The surface our binder covers is largely hydrophobic, formed by helices and neighbouring loops, with acidic side chains along its edges. It belongs to an anti-sigma factor antagonist from Nocardioides.

Here is the target: MYAENDLLDIAVTDHGDQTLVTLRGELDLATQGTFRTQVIDLLVSGSNRLVIDLSELDFLDSTGLGALIGIRRRAHALQGSMTLVCPTHAVMELFSIAGLEKVFDIRPSLDVALDSGVPQA

And here is the starting design, a three-helix minibinder of 71 residues: MSPYERYLELVKEQPLRSAKRYLRNLVAMVEFIKKYKGGSPEEIERRVEKVRKLVEQLREYIRRKEEEEEQ

This is the structural model for those sequences.
């Protein structure tokens, strides 16, 4: 049973062979567990091309960064990918401060990240 | 303007309670950067030093704001 935490909303949408994960609220110590669990469940079930929309994420701390790195590592281990979309100015500066700006695949919009979604079967 | 200066200005736009949360995050970020090791040792060391300077700047900002609220 996940701890109830209204500080983070996670929405999952299929888009061809990509899975869109939209975050609203705060990704921090209190919420990163719920986020990890939901996304790991996606990866285990075979949804390994992840697009994570950060445009409505209000706060991100080092535990949230750790969650993103861990998920990226698992997605890559499954021959998949993790693309981050439209971080706020504050989140983007945090990536730069942490040295992760060039580590993450960061796109300015969903249109660019989803690339029309024509899967290769 | 550097990513560090821009981040500090964004944090200063937040309520004082939030600023303390950002401070704890920056302190934790020092250890995060050391463990993740994204880049050369020289790049990592330089990034750690810049974050430590940012921690000092945010601590001073918070101290000053708390003194203003006590007056």
């Amino acid at each position: 049973m996940y701890a109830e935490n209204d500080l983070l909303d996670i929405a999952v949408t299929d888009h061809g062979d990509q899975t869109l994960v939209t975050l609203r609220g705060e990704l921090d110590l209190a919420t990163q567990g719920t986020f990890r669990t939901q996304v790991i469940d996606l990866l285990v079930s075979g949804s390994n091309r992840l697009v994570i929309d950060l445009s409505e994420l209000d706060f991100l701390d080092s535990t949230g960064l750790g969650a993103l790195i861990g998920i990226r590592r698992r997605a890559h281990a499954l021959q998949g990918s993790m693309t981050l979309v439209c971080p706020t100015h504050a989140v983007m500066e945090l990536f730069s401060i942490a040295g992760l700006e060039k580590v993450f695949d960061i796109r300015p919009s969903l249109d660019v990240a989803l690339d029309s979604g024509v899967p290769q079967a | 303007m550097s990513p560090y200066e821009r981040y500090l200005e964004l944090v200063k736009e937040q309520p004082l309670r939030s600023a303390k949360r950002y401070l704890r995050n920056l302190v934790a970020m020092v250890e995060f950067i050391k463990k993740y090791k994204g880049g050369s040792p020289e790049e990592i060391e330089r990034r750690v030093e810049k974050v430590r300077k940012l921690v000092e700047q945010l601590r001073e900002y918070i101290r000053r704001k708390e003194e203003e609220e006590e007056q």

Every structure and effect on binding here is a computed, presumably reasonable guess, and none is a measurement. Each variant is built on the baseline, the best design so far, and compared with it.

We begin with G38F, in a binder loop where glycine makes no steady contact. Against the target, G38F is predicted to make a better binder. The new ring rests on the target's I69, L100 and V103, probably covering hydrophobic surface that glycine cannot reach. This becomes the baseline.

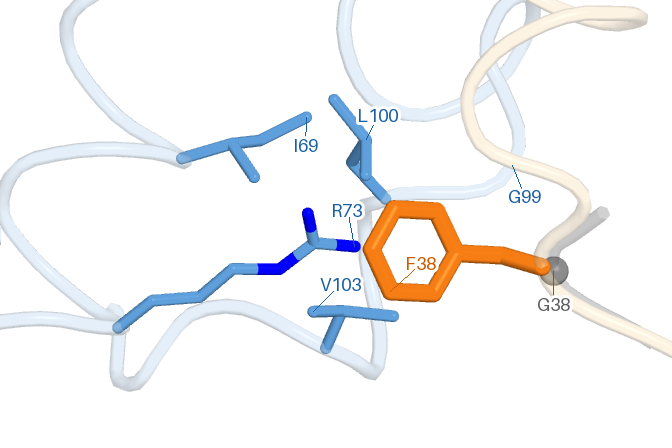
G38F, with the old residue gray, the new one orange, and target residues including I69, L100 and V103 blue. These views use one predicted model apiece and draw its polar contacts as dashes; the description keeps to bonds found in a majority of the models.

Next is R59K, in the binder's third helix, where arginine has no lasting hold on the target. In this variant, predicted recognition is about equal to the baseline's. Lysine keeps the charge and likewise stays off the interface.

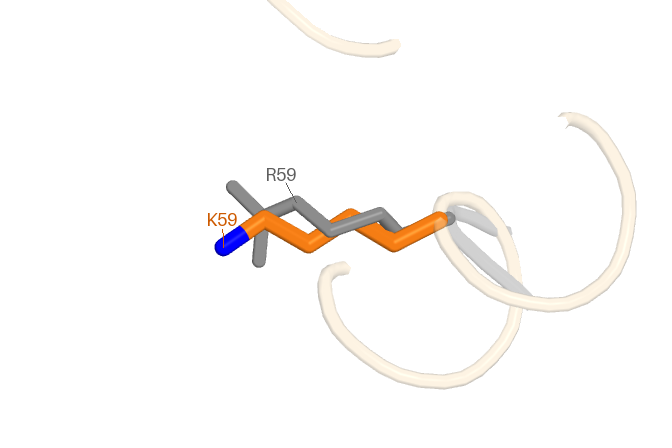
R59K, with no target residue near enough to draw.

V51Y, in the same helix, replaces a valine that grazes the target's I97. Under V51Y, modelled binding is far worse. Yet tyrosine packs against the target's I97 and A98 and hydrogen-bonds to their backbone. Meanwhile, binder F32 loses A98 and binder R47 loses I97, so the bulky ring may be crowding its neighbours.

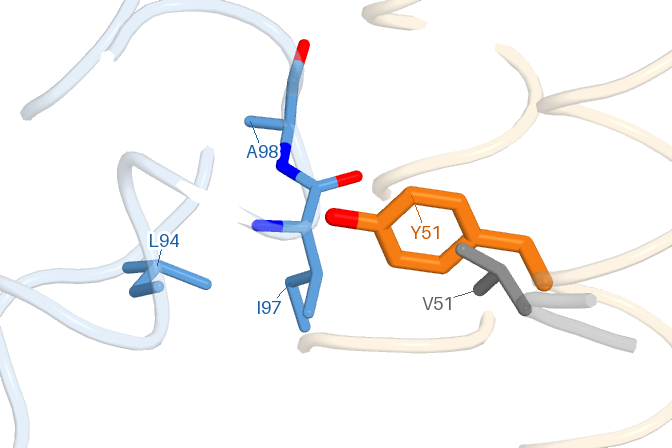
V51Y beside the target's L94, I97 and A98.

In the first helix, Y4F takes the hydroxyl off a ring lying against the target's I97. We expect an essentially unchanged binder. Phenylalanine keeps that contact, which suggests the hydroxyl is dispensable.

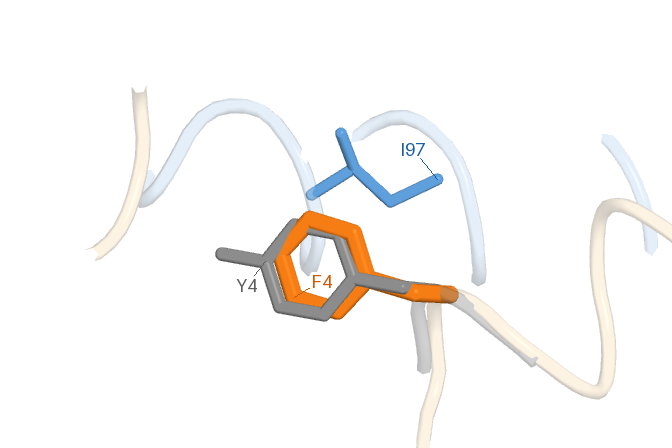
Y4F beside the target's I97.

F32Y/F38Y adds hydroxyls instead. F32, in the second helix, touches the target's S62, L65, I69, A98 and L100, while F38 covers I69, L100 and V103. Predicted recognition is poorer than the baseline's. Y32 retains only S62, and Y38 lets go of I69. Polar groups may fit this greasy patch badly, though we cannot separate the two replacements.

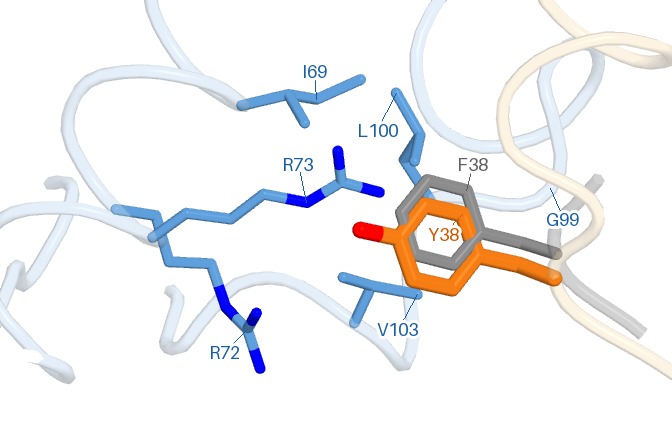
F38Y amid the target's I69, R73, L100 and V103.

E31G removes a second-helix side chain with no steady target contact. Under E31G, computed binding is essentially unaffected. Glycine makes no contact either, and any cost to the helix goes unseen.

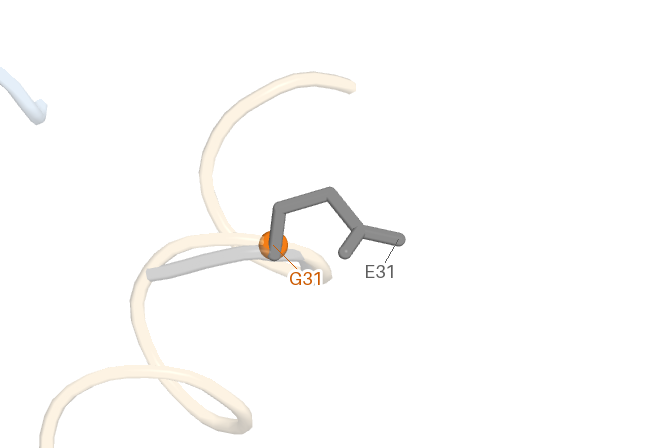
E31G, with no target residue within drawing range.

Now take Y7H/A28P. Binder Y7 lies across the target's E93, L94 and I97, and A28 just brushes S62. The pair is predicted to make a far worse binder. Proline still brushes S62, but histidine has no steady contact, binder P3 leaves the target's S96, and binder R6 loses its salt bridge to E93. The first helix seems to loosen, and proline may strain the second; either could be responsible.

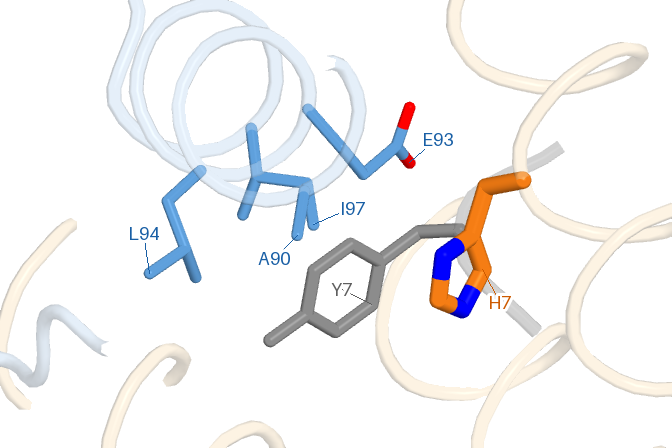
Y7H near the target's A90, E93, L94 and I97.

Y4H tries a smaller, more polar ring where tyrosine meets the target's I97. Modelled recognition roughly matches the baseline's. Histidine also packs there, so a flat ring may be enough.

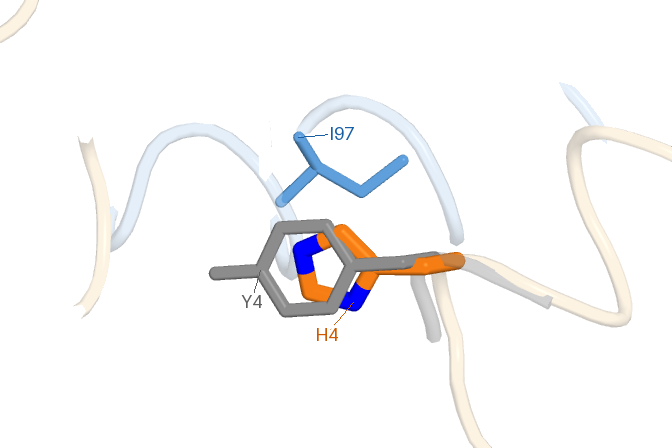
Y4H next to the target's I97.

A28S adds a hydroxyl to the alanine skimming the target's S62. Under A28S, predicted binding stays about level. Serine does hydrogen-bond to S62, but perhaps this only replaces bonds to water. G38F is still the only replacement we carry.

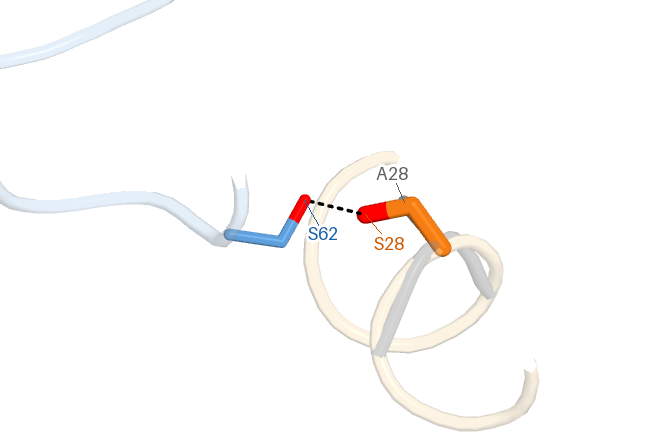
A28S beside the target's S62.

Y7L/M29I changes the tyrosine on the target's E93, L94 and I97, and the second-helix methionine on S62, L65, L94 and A98. Against the target, this is expected to make a better binder. L7 keeps E93 and I97, I29 keeps L65 and A98, and binder N25 gains a hydrogen bond to the target's L60 backbone. Smaller hydrophobic side chains may let the helices settle more snugly, though neither replacement can claim the credit alone. Both join G38F in the baseline.

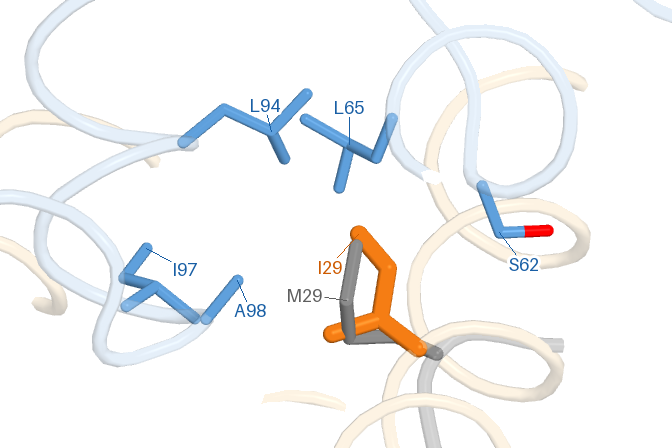
M29I among the target's S62, L65, L94, I97 and A98.

Y4F/S18M revisits the ring on the target's I97 and alters a second-helix serine with no steady contact. Predicted recognition is on a par with the new baseline's. F4 stays on I97, M18 reaches the target's F59, and binder R47 hydrogen-bonds to the S96 backbone. These additions apparently buy little.

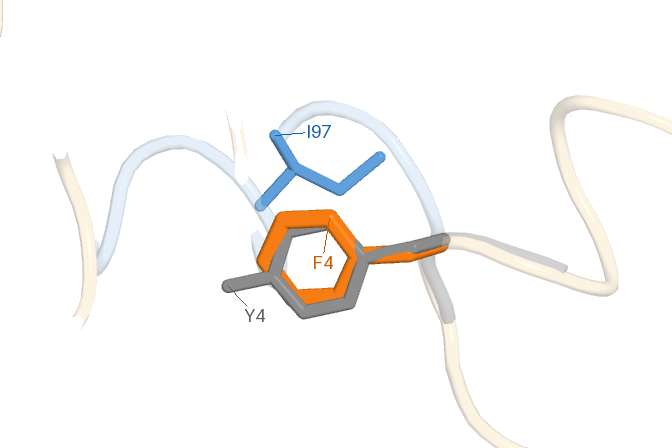
Y4F against the target's I97.

L10Y/V51I enlarges a first-helix leucine on the target's H89 and A90, and the valine grazing I97. Computed binding is about unchanged. Y10 holds only A90, while I51 still scarcely meets I97. Isoleucine may be small enough to fit where tyrosine seemed crowded.

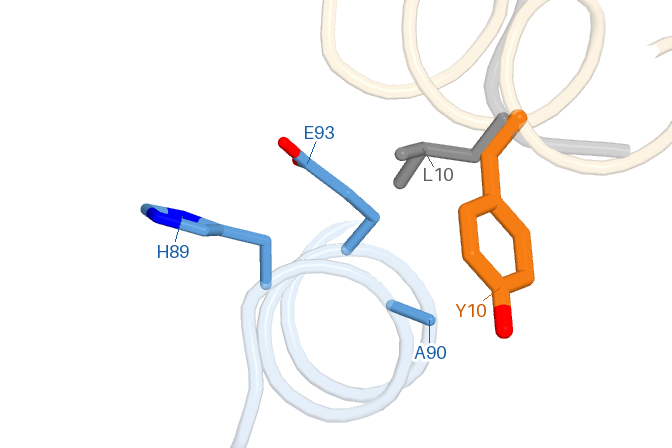
L10Y near the target's H89, A90 and E93.

In F38L/L54M, we replace the ring on the target's I69, L100 and V103, and a third-helix leucine that hardly touches I97. The prediction is a worse binder. M54 now packs on I97, but L38 misses I69 and binder I29 loses A98. Leucine may lack the ring's reach, although methionine could share the blame.

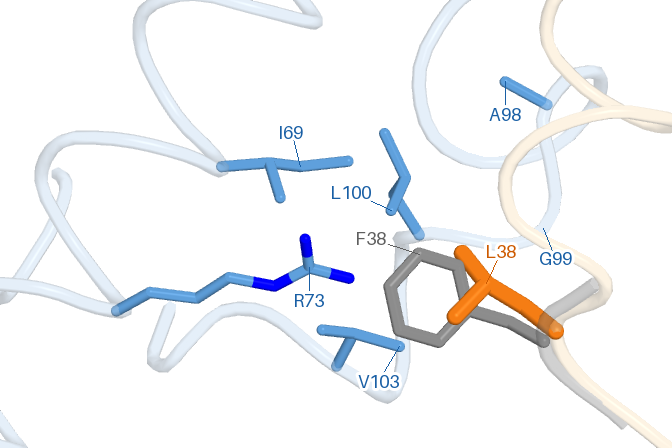
F38L facing the target's I69, L100 and V103.

Y4V puts a short, branched side chain where tyrosine rests on the target's I97. Modelled recognition is far poorer than the baseline's. Valine still touches I97, so the contacts do not explain this. Since phenylalanine and histidine are tolerated, ring shape or size may matter, or valine may weaken the helix.

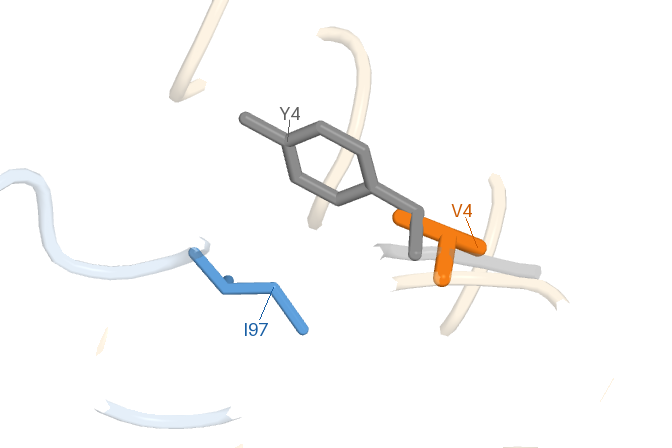
Y4V alongside the target's I97.

Y22F/L54I alters a second-helix tyrosine on the target's F59 and the leucine brushing I97. Under this pair, predicted binding is far worse. Neither new residue makes steady contact, and binder Y36 loses the target's R73. The hydroxyl may help position the ring, or isoleucine may disturb packing between the binder's helices.

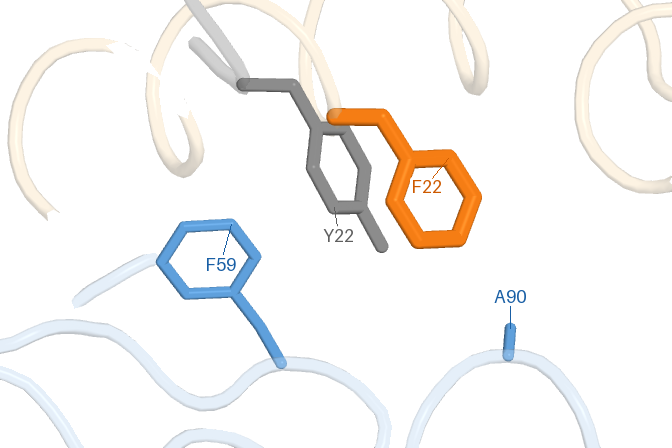
Y22F near the target's F59 and A90.

I33V/F38D shortens a second-helix isoleucine on the target's A98 and replaces the ring covering I69, L100 and V103. We expect a far worse binder. V33 keeps A98, but D38 only grazes V103, and binder Y36 trades R73 for L100. A charge facing hydrophobic surface is the likely problem, though it is not tested alone.

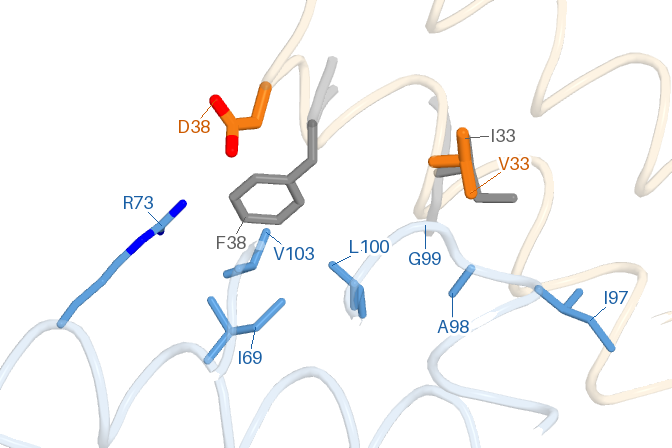
I33V/F38D with the target's I69, A98, L100 and V103.

The best design overall is therefore Y7L/M29I/G38F, predicted to bind far better than the start, with a confidently modelled interface.

Its sequence is: MSPYERLLELVKEQPLRSAKRYLRNLVAIVEFIKKYKFGSPEEIERRVEKVRKLVEQLREYIRRKEEEEEQ

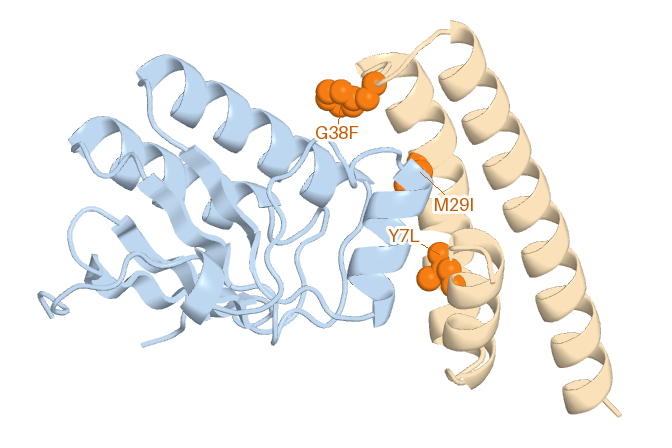
The final complex, with the target pale blue, the binder pale orange, and side chains differing from the start as orange spheres.

So what does this target want? The predictions favor hydrophobic cover for its L65, I69, A98, L100 and V103, supplied by phenylalanines at binder positions 32 and 38 and isoleucines at 29 and 33. Position 38 has the clearest support, because its replacement helps on its own. Around the target's I97, they favor a ring at binder position 4, leucine at 7 together with I29, and a modest side chain at 51.

At the edges, the favored design keeps binder Y22 on the target's F59 and L10 on H89 and A90. Binder R6 forms a salt bridge with E93, R21 pairs with E26 and D28, and N25 hydrogen-bonds to the L60 and S62 backbone, though these three binder residues are never varied.

The predictions argue against valine at 4 and tyrosine at 51. Less certainly, since these come in pairs, they disfavor polar replacements at 7, 32 and 38, leucine at 38, proline at 28, and changing Y22 along with L54. And throughout, an extra contact is no guarantee of better predicted binding.